# Nanobody substitutions against a transposase IS200-like protein

The target was a transposase IS200-like domain-containing protein from Prolixibacter.

Target sequence: MGQSLAKLYIHLTFGTKNRAPSIIPALKPKLEVFIDGILEKLESPSIHTHVDPDHMHILFSLSKDQALATVVKAIKEQSTQWMKEQGIDAFAWQTGYAAFTVSSSNVDYLKKYILNQQEHHQKISFREEVEEFIKQYQILEYDGEYFWN

Starting nanobody, numbered sequentially rather than by an antibody scheme: QVQLQESGGGLEQAGDSLRLSCAASGLTVSDNSMGWFRQAPGKEREFVAYITGYRGSTYYTNSVKGRFTISRDNAKNTVYLQMNSLKPEDTAVYYCARALLFFGRVVATGDDYWGQGTQVTVSS

Here is the predicted structure of the unmutated complex.
Amino acid sequence: MGQSLAKLYIHLTFGTKNRAPSIIPALKPKLEVFIDGILEKLESPSIHTHVDPDHMHILFSLSKDQALATVVKAIKEQSTQWMKEQGIDAFAWQTGYAAFTVSSSNVDYLKKYILNQQEHHQKISFREEVEEFIKQYQILEYDGEYFWN
Amino acid sequence: QVQLQESGGGLEQAGDSLRLSCAASGLTVSDNSMGWFRQAPGKEREFVAYITGYRGSTYYTNSVKGRFTISRDNAKNTVYLQMNSLKPEDTAVYYCARALLFFGRVVATGDDYWGQGTQVTVSS
């Protein structure tokens, strides 16, 4: 039989419902490990998972045998249950998500940057970062009143 | 194909002003976060300033805040760096590039859209 070759790098991001800062600092590293475990089981290993109090970013290698929506659903459902088990009873993610492809050269560069912690720039807000990607990727259906609820 | 052409560098005295230009083709500056970077002899390229594409928000490395201003002219598809109160420490080759936004941060570009740069030399 033949060989099928694919490498699909995805930058996935979404926030908590109404941007509630419900992911307290003590839970951040545990949630990151938990999410990495979900992605490992879906053959879609994380390159980097970063959780903030009101949102998350994941750079991962999407399996050619997985639909993006299936991976996102698994992350949201399982991490919501996990957060509730940690005592955050009202935890919820926003309904939507944003996902963008990343070239292999940019992945290599980001791995170097992240691993060596050479970044000294001011942080951009979560909403502004998402909107910059939406513009850059020309996602014309974006509705800021709808997406952030 | 993306092309970025830096210009406007030169020899200046400390305290002088200079404006750099970056003319873009193959990308739209208002659709992208654009940045100025600089590299002094024997040092790594470092971030100077960036401007976001959609909202036009501006950000600066600490050593240039209050002295440098990044701006753009969307009709000319051009990004500018106004450099006031120049110091000898500002001596470097200045490069324009698309800034890579990632994980809430502006990083140095991962794409190979670097031009030849424009030399700025500031004498004391």

All structures and binding outcomes described here were computed, not measured.

Candidate 1. S to P at position 33 and G to L at position 110 had a negative predicted binding outlook. In the starting binder, S33 in CDR1 only grazed target E132, and G110 in CDR3 lay lightly against target S105, N106 and Y109. The variant could not be placed reliably. Such faint contacts did not explain the loss, though both substitutions may have restricted the loop backbones.

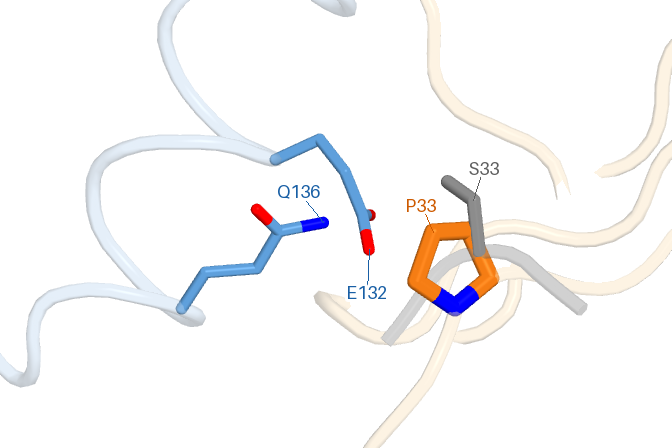
S to P at position 33 near target E132 and Q136, with the old side chain gray, the new one orange and target residues blue. These views use one predicted model apiece and draw its polar contacts as dashes; the text goes by what most predictions agree on, which may be fewer bonds.

Candidate 2. Were the binder to take on D to E at position 31, G to L at position 53 and L to I at position 101, the predicted result would be a large improvement in binding. Binder position 31 lost its salt bridge to target K135, but L53 in CDR2 now lay against that lysine and kept the backbone hydrogen bond to target E132. Binder I101 still touched target I124 and E132, trading F133 for E129. Elsewhere, binder Y50 gained a hydrogen bond to target E132, and binder N62 met target H120. Better packing may have outweighed the lost charge pair, though no substitution was tested alone. All three were carried forward.

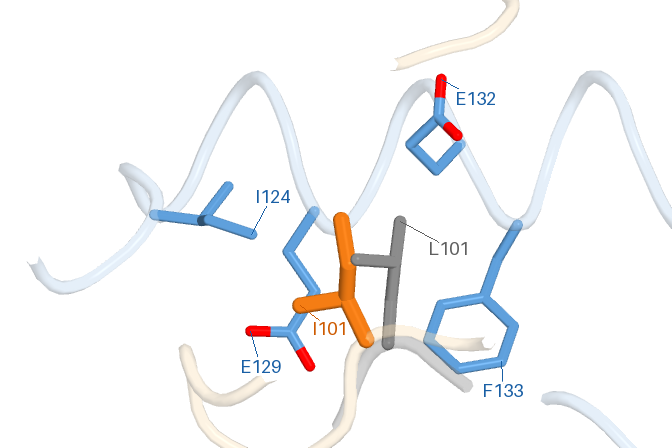
L to I at position 101, with target I124, E129, E132 and F133.

Candidate 3. As a variant of the best design so far, T to R at position 52 with D to G at position 111 was a far weaker predicted binder. Binder T52 had rested against target E132, and binder D111 had hydrogen-bonded to target S105. No dependable complex emerged. Arginine may have been too long despite the acidic surroundings, or glycine may have loosened CDR3.

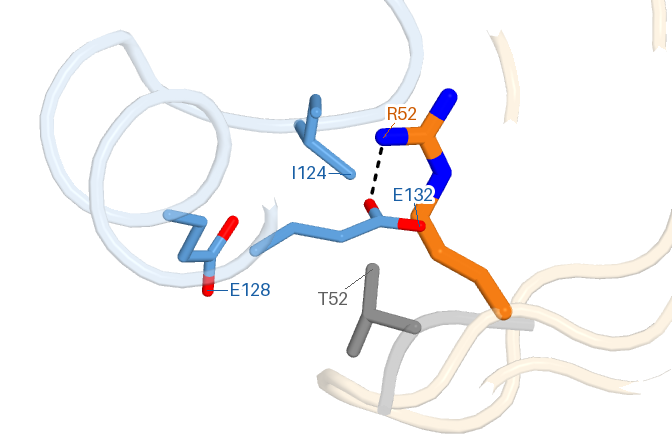
T to R at position 52, with target I124, E128 and E132.

Candidate 4. For Y to F at position 54 and R to H at position 55, the computed outlook was strongly negative. Binder Y54 had contacted target E131, while binder R55 formed salt bridges with target E128 and E131. The variant's placement was uncertain, but histidine, shorter and mostly neutral, would probably serve these glutamates less well.

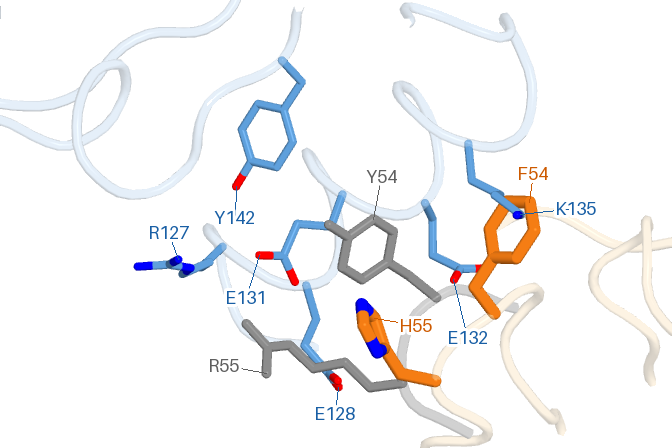
Y to F at position 54 and R to H at position 55, overlaid on the earlier pose near target E128 and E131.

Candidate 5. Were the binder to adopt T to S at position 52 and G to P at position 104, a large loss of binding would be expected. Binder T52 had touched target E132, and the backbone of binder G104 had hydrogen-bonded to target I124 and E129. No convincing arrangement was found. Proline lacks an amide hydrogen and constrains the chain, so it could have disrupted that pairing.

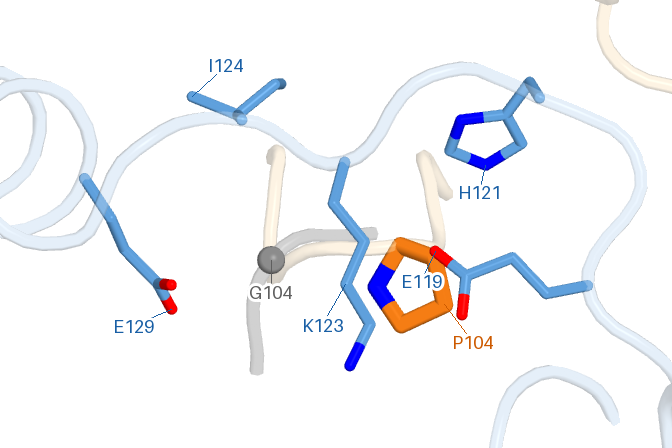
G to P at position 104, overlaid on the earlier pose near target K123, I124 and E129.

Candidate 6. Relative to the best design so far, T to S at position 52 with Y to F at position 54 was modelled as a much weaker binder. Binder S52 hydrogen-bonded to target E128 and E132, and F54 preserved the tyrosine's contacts. However, although binder R105 gained contact with target E119, binder R55 and I101 lost packing against target E128 and E132 respectively, and binder G104 lost its backbone bond to target I124. These conservative substitutions seemed to unsettle the wider interface.

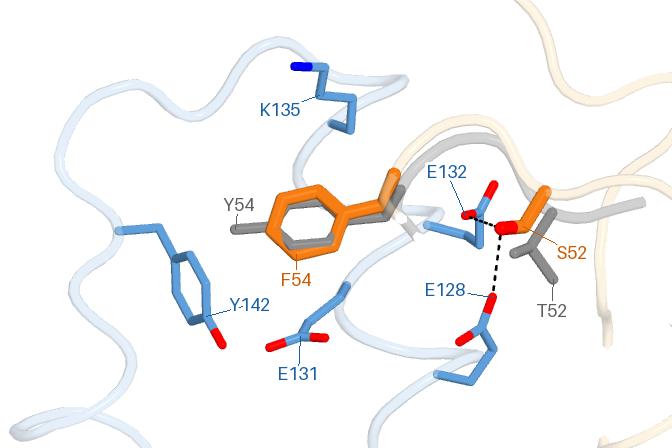
T to S at position 52 and Y to F at position 54, with target E128, E131 and E132.

Candidate 7. L to W at position 53 and R to K at position 105 had a very poor predicted outlook. Binder L53 had lain against target K135, while binder R105 touched target I114 and H121 and hydrogen-bonded to the I114 backbone. The variant had no well-defined binding mode. Tryptophan may have crowded its site, or lysine may have failed to replace arginine's contacts.

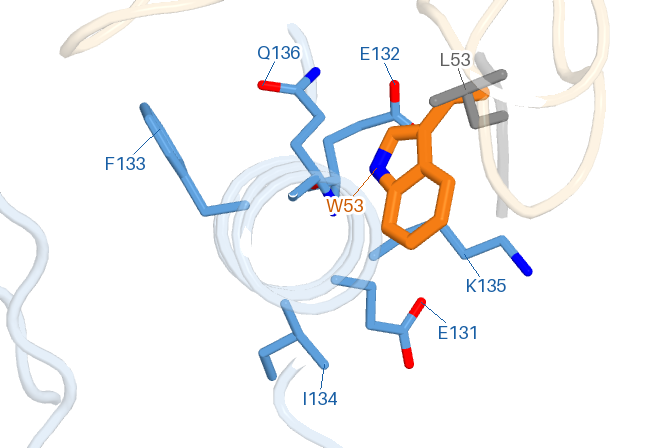
L to W at position 53, overlaid on the earlier pose near target E132, K135 and Q136.

Candidate 8. With S to R at position 33, Y to W at position 50 and Y to E at position 59, the computed result was a large loss of binding. All three original binder residues had made hydrogen bonds: S33 to target E132 and Q136, Y50 to target E132, and Y59 to target E128. The new contacts could not be established. Plausibly, two bulkier side chains strained this network while the added glutamate repelled the acidic helix.

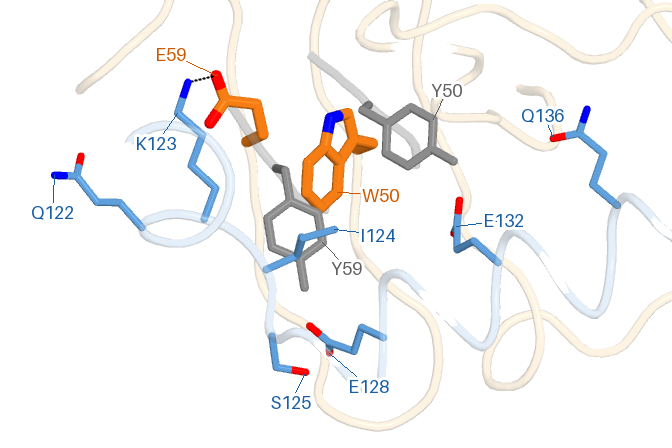
Y to W at position 50 and Y to E at position 59, with target Q122, I124, E128 and E132.

Candidate 9. As a variant of the best design so far, T to K at position 109 with G to I at position 110 was predicted to bind about equally well. Binder T109 had only brushed the target, and K109 found no lasting partner. Binder position 110 exchanged a backbone hydrogen bond to target N106 for packing against target Y109, apparently an even trade. Neither substitution was kept.

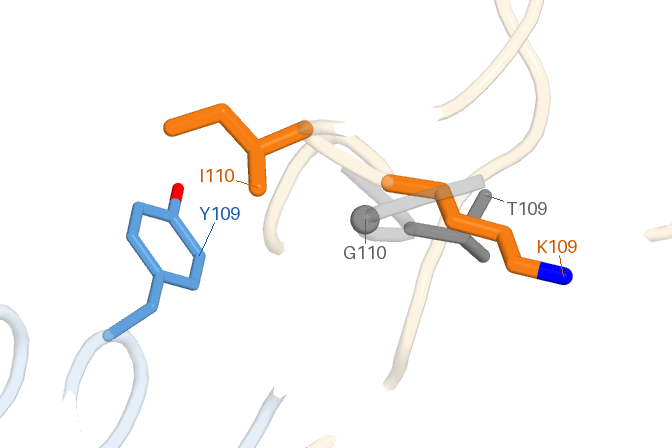
T to K at position 109 and G to I at position 110 beside target Y109, with the old binder overlaid on the new pose.

Candidate 10. For Y to E at position 54, R to S at position 55 and T to W at position 109, the modelled outlook was strongly negative. No reliable complex was obtained. Binder CDR2 gave up the arginine that paired with target E128 and E131 and acquired a negative charge beside them, a likely mismatch. Tryptophan at the lightly engaged position 109 may also have contributed.

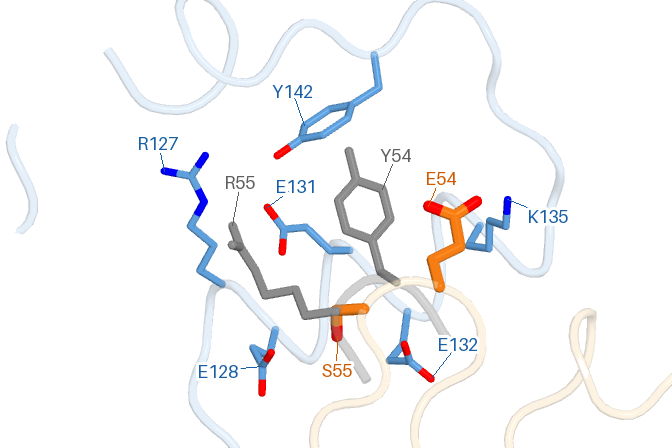
Y to E at position 54 and R to S at position 55, overlaid on the earlier pose near target E128, E131 and E132.

Candidate 11. Were the binder to take on T to H at position 52, F to Q at position 102 and R to H at position 105, predicted binding would fall sharply. Binder F102 had nestled among target H11, V102, L110, I114 and F133, a largely hydrophobic group that would suit polar glutamine poorly. The variant could not be positioned with confidence, and either histidine might have shared the blame.

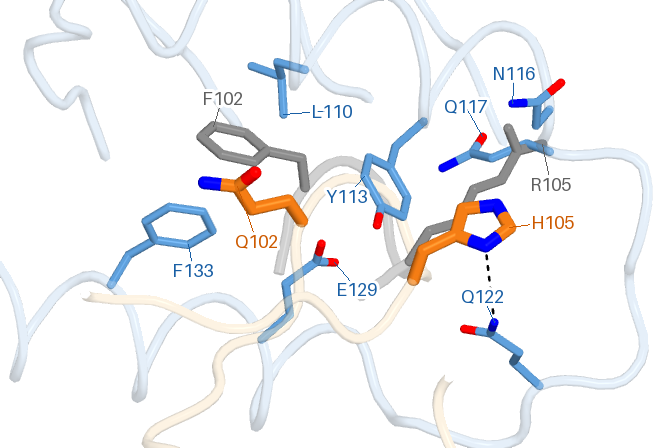
F to Q at position 102 and R to H at position 105, with target L110, Y113, Q117 and F133.

Candidate 12. Against the best design so far, T to H at position 52 with F to Q at position 103 was a far weaker predicted binder. Binder F103 had packed among target H48, H50, H57, I58, L59 and I114. The new geometry remained unresolved. Glutamine probably could not fill the ring's place, although histidine beside target E132 was another possible cause.

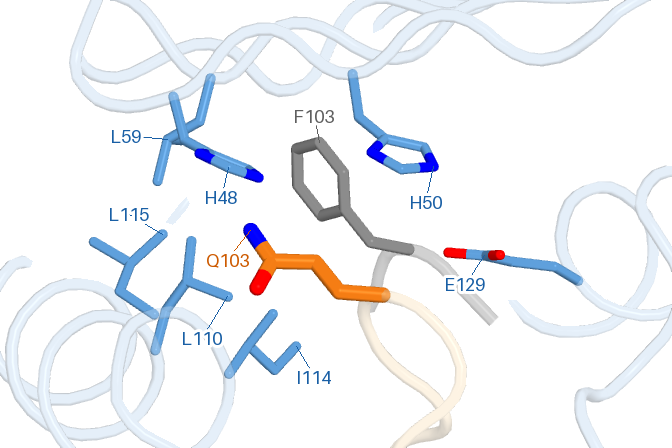
F to Q at position 103, overlaid on the earlier pose near target H48, H50, L59 and I114.

Candidate 13. Y to D at position 50 and R to Y at position 105 had a strongly negative computed outlook. Binder Y50 had touched target I124 and hydrogen-bonded to target E132, while binder R105 met target I114 and H121. No trustworthy placement emerged. Aspartate near E132 suggested charge repulsion, but this candidate could not separate the two substitutions.

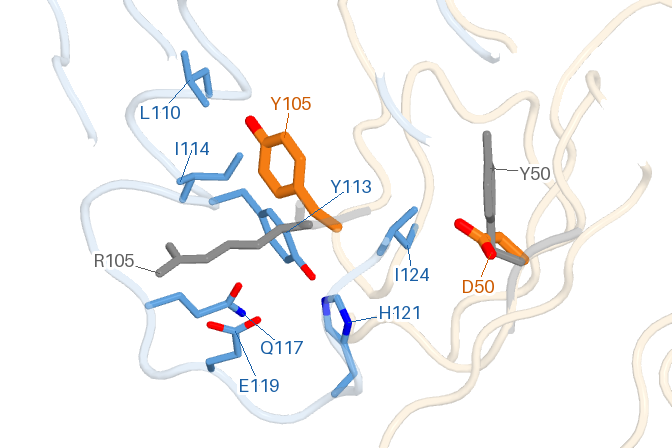
Y to D at position 50 and R to Y at position 105, overlaid on the earlier pose near target I114, H121 and I124.

Candidate 14. Were the binder to adopt Y to V at position 50 and Y to V at position 54, the expected result would be improved binding. Binder V50 made no steady contact, so the tyrosine's hydrogen bond appeared dispensable. Binder V54 kept the backbone bond to target E132 and extended its packing from target E131 to E132 and K135, perhaps fitting the helix more closely. Binder V107 gained contact with target L110, while binder T52 stopped packing against target E132. Both valines were carried forward.

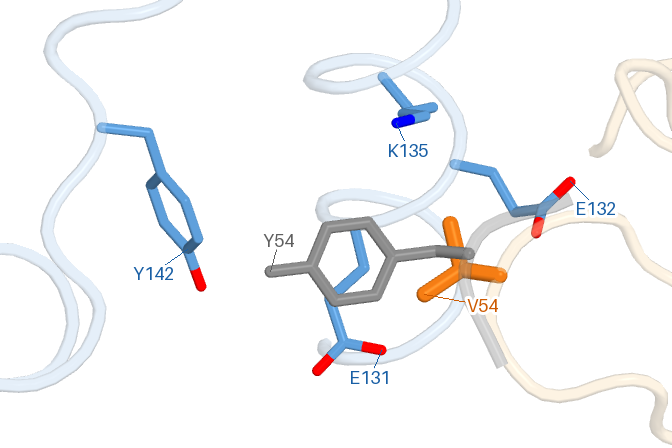
Y to V at position 54, with target E131, E132, K135 and Y142.

Candidate 15. As a variant of the best design so far, S to Q at position 57 with Y to H at position 59 was computed to be about equally effective. Binder Q57 replaced a hydrogen bond to target E128 with packing. Binder H59 retained contact with target I124 and the bond to E128, but lost target Q122. Polar contacts gained in CDR3 may have offset losses in CDR2. The pair was not retained.

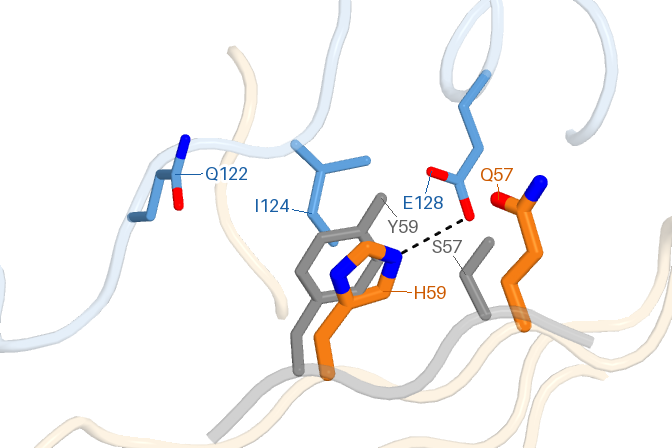
S to Q at position 57 and Y to H at position 59, with target Q122, I124 and E128.

Candidate 16. For L to I at position 100 and R to Y at position 105, the predicted outlook was positive. Binder position 100 made only glancing contact before and after. Binder R105 had by now come to rest on target Y113, whereas Y105 lay against target Q117, H121 and K123. Binder D111 also gained hydrogen bonds to target S105 and N106. The ring's broad contact plausibly helped, which pointed toward aspartate as the problem in candidate 13, although the backgrounds differed. Both substitutions were kept.

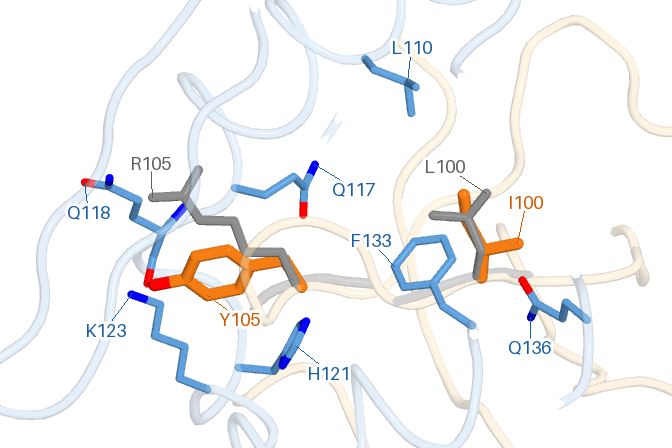
L to I at position 100 and R to Y at position 105, with target L110, Q117, H121, K123 and Q136.

Candidate 17. With R to K at position 55 and G to Y at position 104, the modelled result was a large loss of binding. Binder K55 still touched target E128 but lacked the salt bridge to E131. Binder Y104 reached target H50, D52, H55 and K123, yet gave up glycine's backbone bonds to target I124 and E129, and neighbouring CDR3 contacts shifted. The new contacts apparently did not repay those lost.

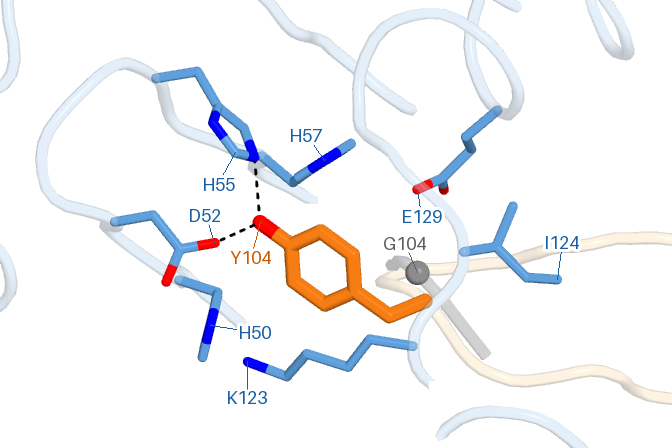
G to Y at position 104, with target H50, D52, H55, K123, I124 and E129.

The best design overall was candidate 16, predicted to bind far better than the start. It carried D to E at position 31, Y to V at positions 50 and 54, G to L at position 53, L to I at positions 100 and 101, and R to Y at position 105.

Final sequence: QVQLQESGGGLEQAGDSLRLSCAASGLTVSENSMGWFRQAPGKEREFVAVITLVRGSTYYTNSVKGRFTISRDNAKNTVYLQMNSLKPEDTAVYYCARAIIFFGYVVATGDDYWGQGTQVTVSS

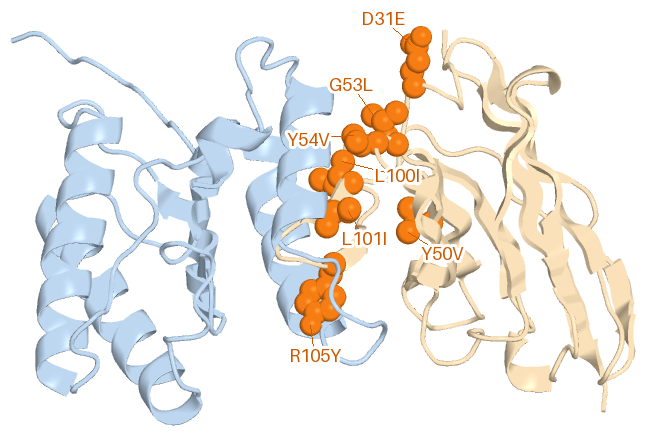
The final complex, with the target pale blue, the binder pale orange and side chains that differ from the start as orange spheres.

The predictions favored a hydrophobic CDR3: isoleucine at binder position 101 against target I124, and phenylalanines at 102 and 103 among target L59, L110, I114 and nearby histidines. They also favored glycine at 104 for backbone bonding to target I124 and E129, and tyrosine at 105 against target H121 and K123. Along the target helix bearing E128, E131, E132 and K135, the preferred binder had aliphatic residues at 53 and 54, arginine at 55, and hydrogen-bonding side chains at 33, 52 and 59. Binder positions 57, 59, 109 and 110 tolerated some change.

The predictions disfavored acidic residues facing that helix, glutamine in place of either phenylalanine, and replacement of binder T52, R55 or G104. Because substitutions always came in groups, each of these single-position preferences remained an inference.